An arginine sits between a methionine and a glycine in a short loop of the target, a secretion system C-terminal sorting domain-containing protein from Dyadobacter sp. 50-39. The binder is an antibody Fv directed at that loop and the neighbouring strands. All structures here are computed, and whether a change raises or lowers binding is a prediction that no experiment has checked.

Target sequence: MAVVGIEEQETAAPATDLFVSPNPNSGQFEVSFYLNKGEAAVLSVLDMRGNAHFRQTLSGEGIHRQKISLSNIPSGTYLVQIKRESGSTSTRTIILK

Starting antibody: VH: EVQLQQSGTVLARPGASVKMSCEASGYTGKLPFFHWVKQRPGQGLEWIGAIYPQSGETSYIQKFKGKAKLTAVTSTTSVYMELSSLTNEDSAVYYCTLTDVYTQNTYWGQGTLVTVSA VL: EIVLTQSPVTLSVTPGDSVSLSCRASRDVSKYLHWFQQTSHESPRLLIKYASTRASGIPSRFSGSGSGTDFTLSINSVETEDFGMYFCQQTYGQYVTFGGGTKLEIK

The two are predicted to dock like this:
């Protein structure tokens, strides 16, 4: 018995608490994260000067995909943060070019 | 009432390093962002850099890259600045500030005097 | 590197006068311009954030205006506790910068 064309499945997706794409970007990007039943969270985008450029409270079980458009801001390092009401926080560094 | 307590006066020789601290008490906000600012006697204010303690991410103005190093302890809302290779030009008062990102309330420490002399 | 130019360098006034302090940015900083006061040997304190919003606890005689490159701090009826240094700060550019300051002194 011969097996022809074995396809190996990719392993599970990366850890899923917070994903940002594309990175680097020019101010247009999407943030993806999951919320548990009954969970609320605050999504923030911060610069390294201490300003917030985006803030939104989100709720509802499931995958959230938030498209964010930042304009007229300098290139550099920015922080994308989800702070869940449970107290847990996930942060991703993004590079704006 | 939010208070930022900075470490005490430093007397140092040229070529030495110094590490100073800043501890916030009474802060109940969610997104503290710390800055460090230099002020030489009779001079204006000069931004050194910033740190976001929850991630450890830092930013420095070009003049202070390699001169200053910012670190943080997230569990106690304490931040530190180390200045290396001290020269006479480093003699100044160094302020830490805490800005709550959402409210933009800004609090200043009392300053740390650093004196560099032979 | 955004340069903030404050004028005048020194402003001598009598208590009760109304004054305006200027801050001009070398490039557009939108509304990301803040004003600080430093009196005597104390730490600076925030007066105005984002060009025109007074910080908590700041008297209404202080007001800010402007956007882009030209900003003004106004003090209506200067009081004796107002004498000291005033700095503008921008947080728009890649790095934070301060202006050189305006000294408000008693005539």

Numbering runs sequentially along each chain rather than following an antibody scheme. At the start, target Arg49 hydrogen-bonds to the backbone of light-chain residues 91 to 94 in CDR-L3, while target Asn51 bonds to light-chain Tyr50 and Thr91. The heavy chain covers target Met48 and Gly50 and reaches the strand residues Leu46, Leu79 and Gln81. This design is the first lead.

## Candidate 1

What happens with heavy-chain F33Y+T58Y and light-chain Y95N?

Predicted affinity is much lower. In the current lead, heavy-chain Phe33 lies against target Met48, Arg49 and Gly50, while the other two positions only graze that loop. An added hydroxyl might crowd this snug spot, but the candidate has no reliable bound model in which to check.

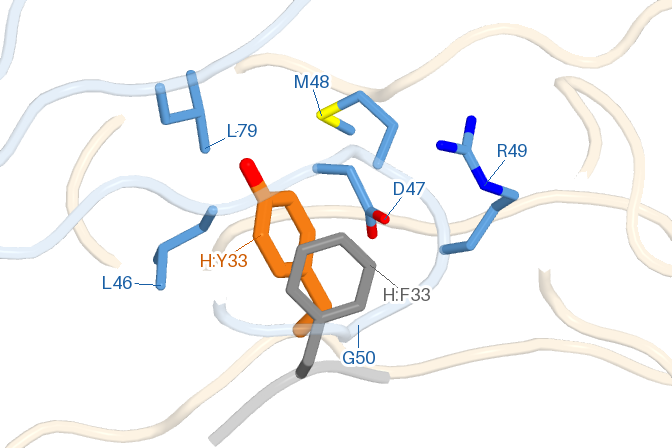
Heavy-chain F33Y is overlaid on the earlier pose, with the old side chain gray, the new one orange and target residues, including Met48, Arg49 and Gly50, blue. Only one of the repeated predictions is pictured each time, with dashes for its possible hydrogen bonds; the description keeps to bonds found in a majority of the models.

## Candidate 2

How does heavy-chain S59D+V101L fare?

The pair is predicted to be damaging. Heavy-chain Leu101 keeps valine's contact with target Leu46 but trades Gly50 and Ala52 for Gln81, and heavy-chain Asp59 meets target Met48 as serine did. The antibody shifts, and heavy-chain Tyr52 loses its hydrogen bond to target Gln81. Either the bulkier leucine or a charge beside methionine could be responsible.

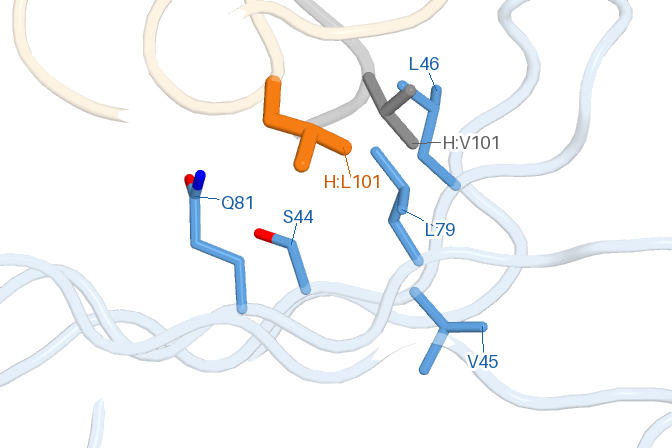
Heavy-chain V101L appears near target Leu46 and Gln81, with the old binder overlaid on the new pose.

## Candidate 3

What follows from heavy-chain S55I+Y102E and light-chain Q94S?

Predicted affinity is about the same, so the current lead stays. Heavy-chain Glu102 gives up tyrosine's hydrogen bond to target Ser44 and forms salt bridges with Arg55 and Lys83. Heavy-chain Ile55 settles against target Thr91, and light-chain Ser94 keeps the backbone bond to target Arg49. Gains and losses may cancel.

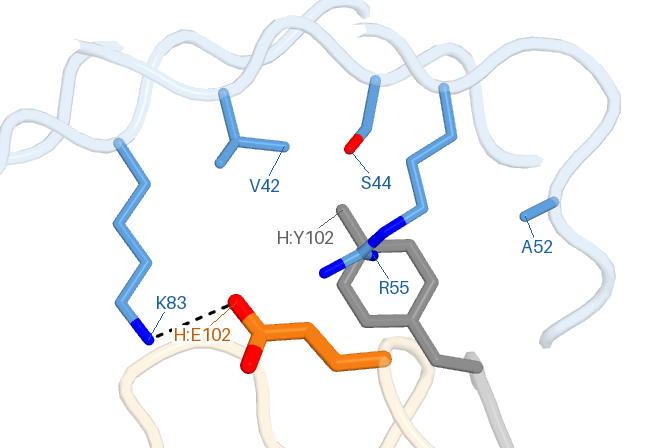
Heavy-chain Y102E is shown with target Ser44, Arg55 and Lys83.

## Candidate 4

What does heavy-chain T58V+Y102P+N105T do?

It is predicted to be severely damaging, and no dependable pose emerges. Of these heavy-chain residues, only Tyr102 has substantial contacts in the current lead, with target Ser44 and Arg55. Proline removes that side chain and restricts the backbone, so a distorted CDR-H3 is a plausible cause.

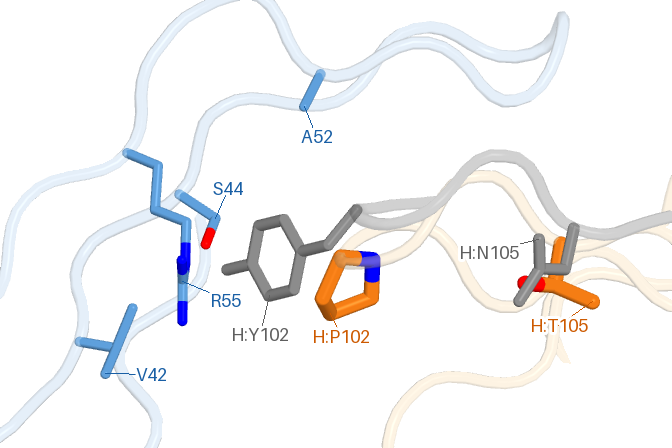
Heavy-chain Y102P+N105T is placed on the earlier pose near target Ser44 and Arg55.

## Candidate 5

How do heavy-chain F33V and light-chain Y92F compare with the current lead?

They are predicted to be tolerated, with no clear gain, and are not kept. Heavy-chain Val33 only brushes target Gly50, but heavy-chain Tyr52 now covers target Met48, perhaps compensating for the missing ring. Light-chain Phe92 loses the hydroxyl's bond to the backbone of target Asn72, rests on Pro74 instead, and retains its backbone bond to Arg49.

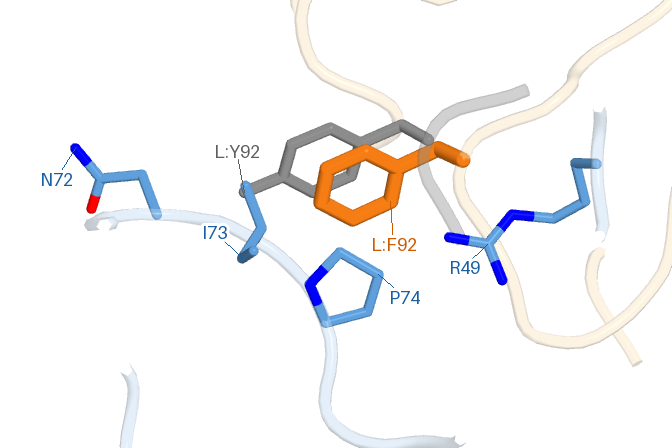
Light-chain Y92F is shown with target Arg49, Asn72 and Pro74.

## Candidate 6

What about heavy-chain F33I+E57G with light-chain Y92F?

Predicted affinity is far lower, and the complex cannot be modelled with confidence. In the current lead, heavy-chain Glu57 lies across target Met48, Thr77 and Leu79 and hydrogen-bonds to Thr93. Glycine has no side chain to do this. Comparison with candidate 5 points toward E57G, although isoleucine at heavy-chain 33 need not behave like valine.

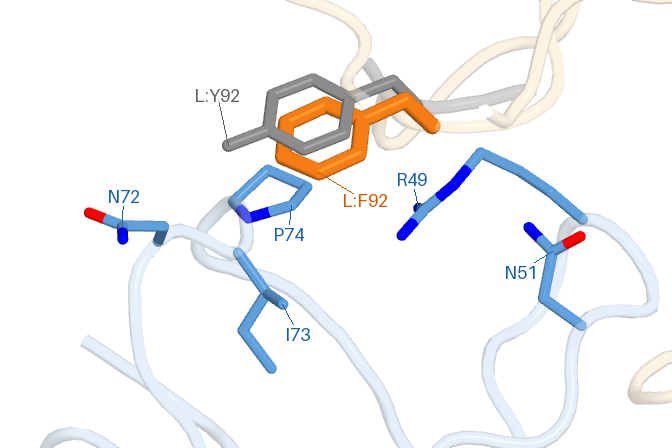
Light-chain Y92F is placed on the earlier pose beside target Arg49, Asn72 and Pro74.

## Candidate 7

Where do heavy-chain Y102E+N105E and light-chain Q94S take the design?

Predicted affinity is higher, and this becomes the current lead. Heavy-chain Glu102 adds a salt bridge to the packing that tyrosine made with target Arg55, and light-chain Ser94 preserves the backbone bond to target Arg49. Heavy-chain Phe33 also gains contact with target Asp47. This candidate differs from candidate 3 in carrying N105E and lacking S55I. Heavy-chain Glu105 has no stable target partner, so the contacts do not readily explain the difference.

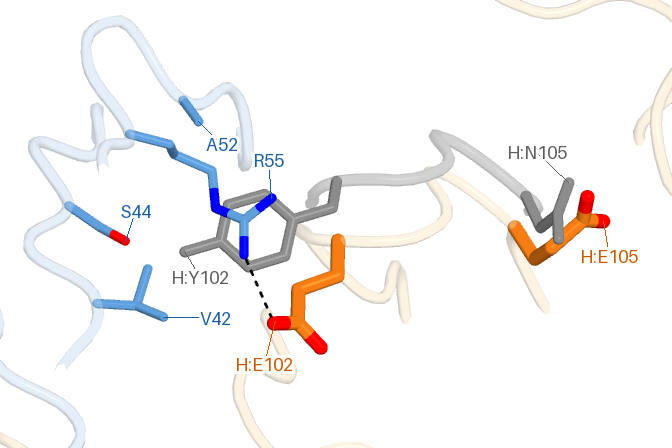
Heavy-chain Y102E+N105E is shown with target Ser44 and Arg55.

## Candidate 8

What is the effect of heavy-chain F33A and light-chain T91D?

They are predicted to be highly damaging, leaving no trustworthy pose. Alanine removes a ring that now touches target Leu46, Asp47, Met48, Gly50 and Leu79. Aspartate introduces a charge where light-chain Thr91 bonds to target Arg49 and Asn51. Lost packing and a poorly solvated charge could both contribute.

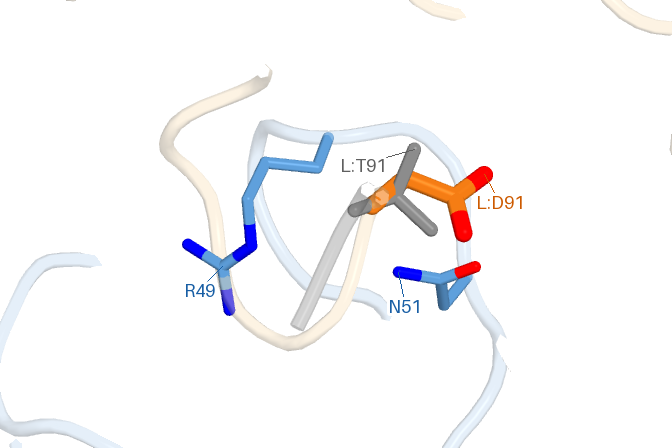
Light-chain T91D is overlaid on the earlier pose with target Arg49 and Asn51.

## Candidate 9

How does the design respond to heavy-chain Q104L and light-chain T91G+Y92V?

Predicted affinity drops sharply, and the bound arrangement is uncertain. In the current lead, heavy-chain Gln104 hydrogen-bonds to the backbone of target Gly50, light-chain Thr91 to target Asn51, and light-chain Tyr92 to the backbone of target Asn72. None of the new side chains can form such bonds, which probably matters.

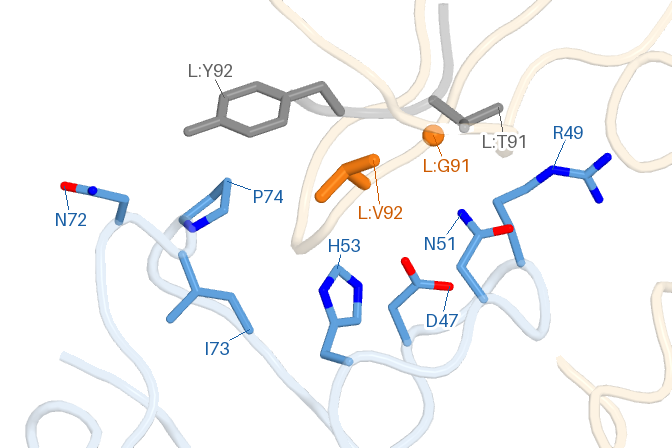
Light-chain T91G+Y92V is shown with target Arg49, Asn51 and Asn72.

## Candidate 10

What comes of heavy-chain F33N and light-chain Y92E+Y95S?

This set is predicted to be very damaging and gives no credible pose. Three aromatic rings become smaller polar groups. Asparagine seems a poor partner for target Leu46, Met48 and Leu79, and the light-chain replacements may unsettle the loop holding target Arg49.

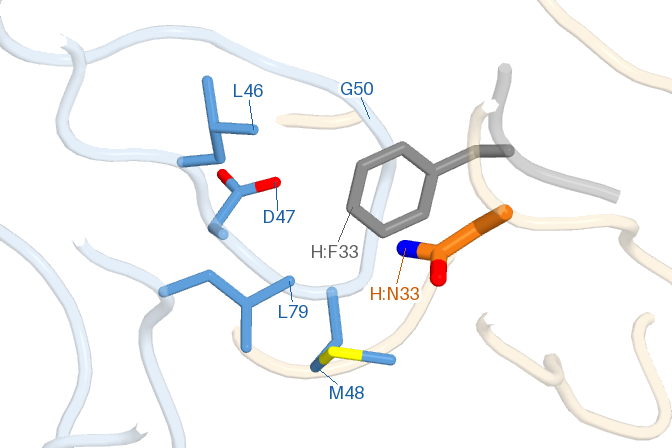
Heavy-chain F33N is placed on the earlier pose among target Leu46, Met48 and Leu79.

## Candidate 11

What happens with heavy-chain L31N+Q54E+S55I?

The combination is predicted to be advantageous and is carried forward. Heavy-chain positions 54 and 55 previously only skimmed target Thr91. Now Glu54 hydrogen-bonds to it and Ile55 presses against it, plausibly suiting threonine's hydroxyl and methyl groups. Heavy-chain Asn31 lightly touches target Thr89, while heavy-chain Glu102 loses its salt bridge to target Arg55 and pairs with Lys83. S55I also appears in the neutral candidate 3, and no single replacement can claim the gain.

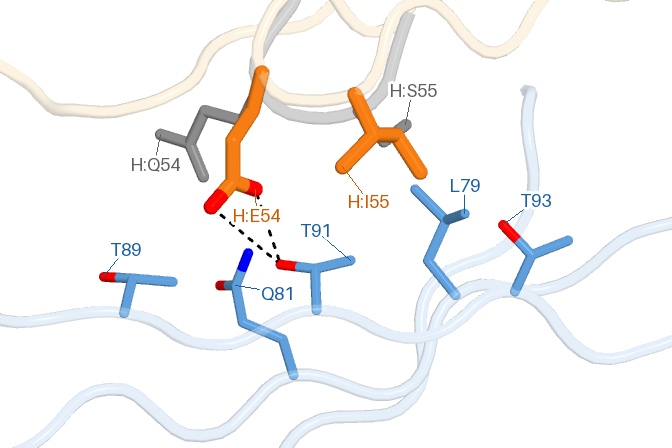
Heavy-chain Q54E+S55I is shown with target Leu79, Thr89 and Thr91.

## Candidate 12

How do heavy-chain E102R and light-chain T91V+S94Q fare?

Predicted affinity is much lower. Heavy-chain Arg102 loses the salt bridge to target Lys83 and brings a positive charge near Arg55, where repulsion is likely. Both light-chain positions keep their backbone bonds, but Val91 loses the side-chain bond to target Asn51, and Gln94 lacks serine's bond to the backbone of target Ser75.

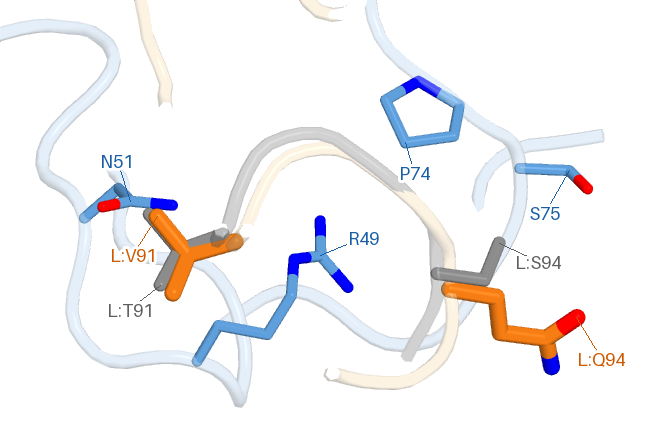
Light-chain T91V+S94Q is shown with target Arg49, Asn51 and Ser75.

## Candidate 13

What do heavy-chain Y52F+I55N and light-chain T91V do?

They lower predicted affinity. Heavy-chain Phe52 still contacts target Leu79 but has no hydroxyl for Gln81, just as light-chain Val91 has none for target Asn51. Heavy-chain Asn55 exchanges packing against target Thr91 for a hydrogen bond to Thr93, apparently too little compensation.

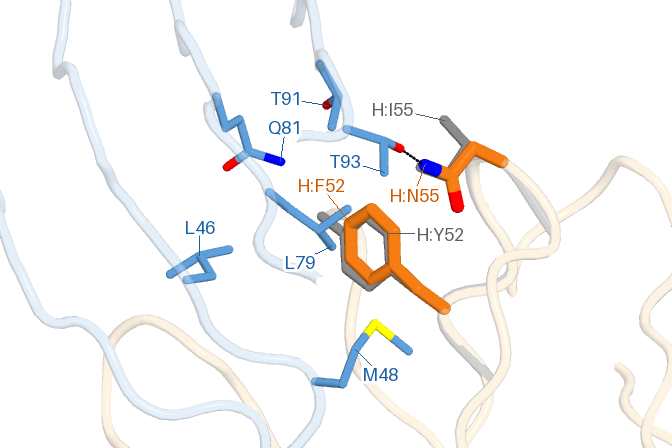
Heavy-chain Y52F+I55N is shown with target Leu79, Gln81, Thr91 and Thr93.

## Candidate 14

What results from heavy-chain H35D+E102Y and light-chain T91H?

The replacements are predicted to be damaging. Heavy-chain Asp35 gains a salt bridge to target Arg49, but light-chain His91 loses the backbone bond to that arginine, and heavy-chain Tyr102 finds no lasting partner. The antibody repositions, taking heavy-chain Phe33 off target Met48 and Gly50. The new ion pair seems not to repay these losses.

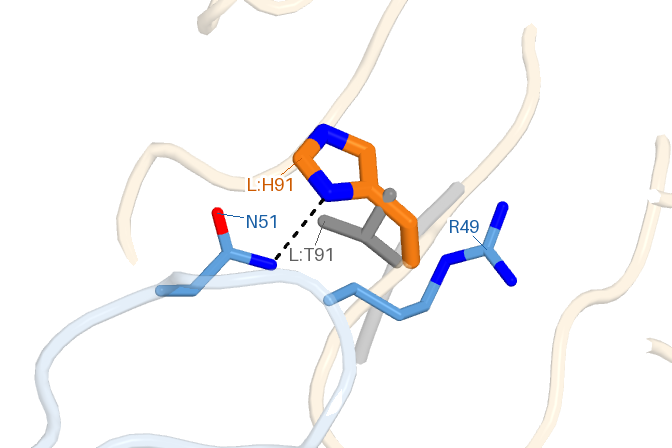
Light-chain T91H is shown with target Arg49 and Asn51.

## Candidate 15

How does heavy-chain F33I with light-chain Y50K+G93S turn out?

Predicted affinity is far lower. Light-chain Lys50 loses both the packing and the hydrogen bond that tyrosine made with target Asn51. Light-chain Ser93 keeps its backbone bond to target Arg49, but neighbouring Ser94 loses its own, suggesting that glycine helps shape CDR-L3. Heavy-chain Ile33 holds target Met48 and Gly50 but no longer reaches Leu79.

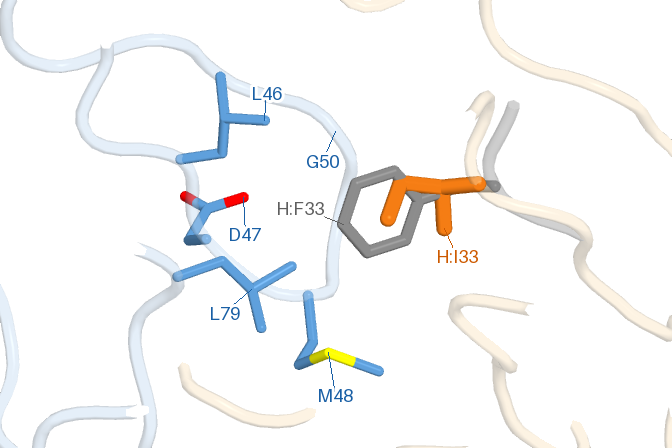
Heavy-chain F33I is shown with target Met48, Gly50 and Leu79.

## Candidate 16

What follows from heavy-chain P32Y and light-chain S30R?

Predicted affinity is higher, and both replacements are kept. Heavy-chain position 32 has no stable target contact before or after, and light-chain Arg30 gains only a glancing one with target Asn72, so direct contacts explain little. The effect may be indirect, since heavy-chain Asn31 now bonds to target Gln81 and heavy-chain Glu57 rests against target Leu79.

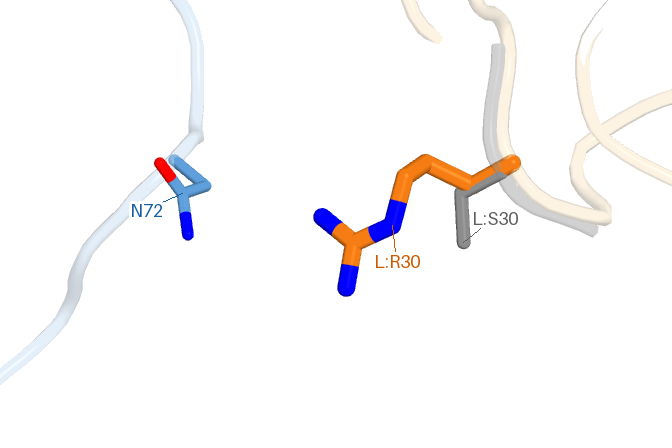
Light-chain S30R is shown with target Asn72.

## What the target wants

Candidate 16 is the best design overall, with a confidently modelled interface and much higher predicted affinity than the start. It carries heavy-chain L31N+P32Y+Q54E+S55I+Y102E+N105E and light-chain S30R+Q94S.

Final antibody: VH: EVQLQQSGTVLARPGASVKMSCEASGYTGKNYFFHWVKQRPGQGLEWIGAIYPEIGETSYIQKFKGKAKLTAVTSTTSVYMELSSLTNEDSAVYYCTLTDVETQETYWGQGTLVTVSA VL: EIVLTQSPVTLSVTPGDSVSLSCRASRDVRKYLHWFQQTSHESPRLLIKYASTRASGIPSRFSGSGSGTDFTLSINSVETEDFGMYFCQQTYGSYVTFGGGTKLEIK

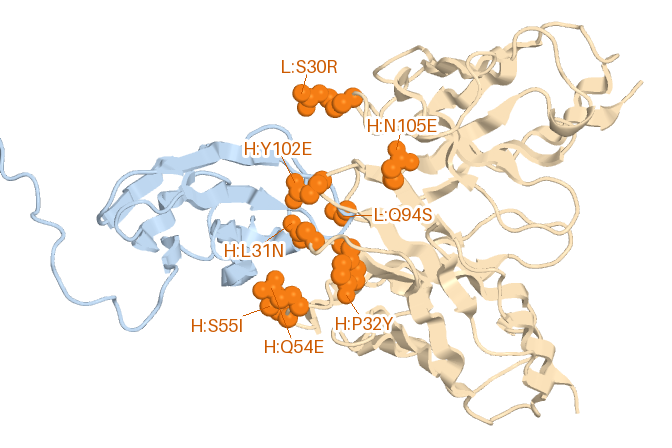
The final complex shows the target in pale blue and the binder in pale orange, with side chains that differ from the start as orange spheres.

The predictions favor preserving the hold on the target's central loop and refining its surroundings, although no replacement is tested alone. Target Arg49 is best served by the backbone of light-chain 91 to 94, with Gly93 retained, and by packing from heavy-chain His35 and light-chain Val96. Target Asn51 favors the hydroxyls of light-chain Tyr50 and Thr91. The nonpolar patch at target Met48 and Leu79 suits the rings of heavy-chain Phe33 and Tyr52 and the long side chain of Glu57, though valine at heavy-chain 33 is tolerated in one combination.

Around this core, the predictions favor an acid at heavy-chain 102 facing target Arg55 and Lys83, and a hydrogen-bond acceptor and a nonpolar side chain at heavy-chain 54 and 55 beside target Thr91. They disfavor combinations that replace light-chain Thr91 or Tyr50, put alanine or a polar group at heavy-chain 33, reduce heavy-chain 57 to glycine, or place proline or arginine at heavy-chain 102.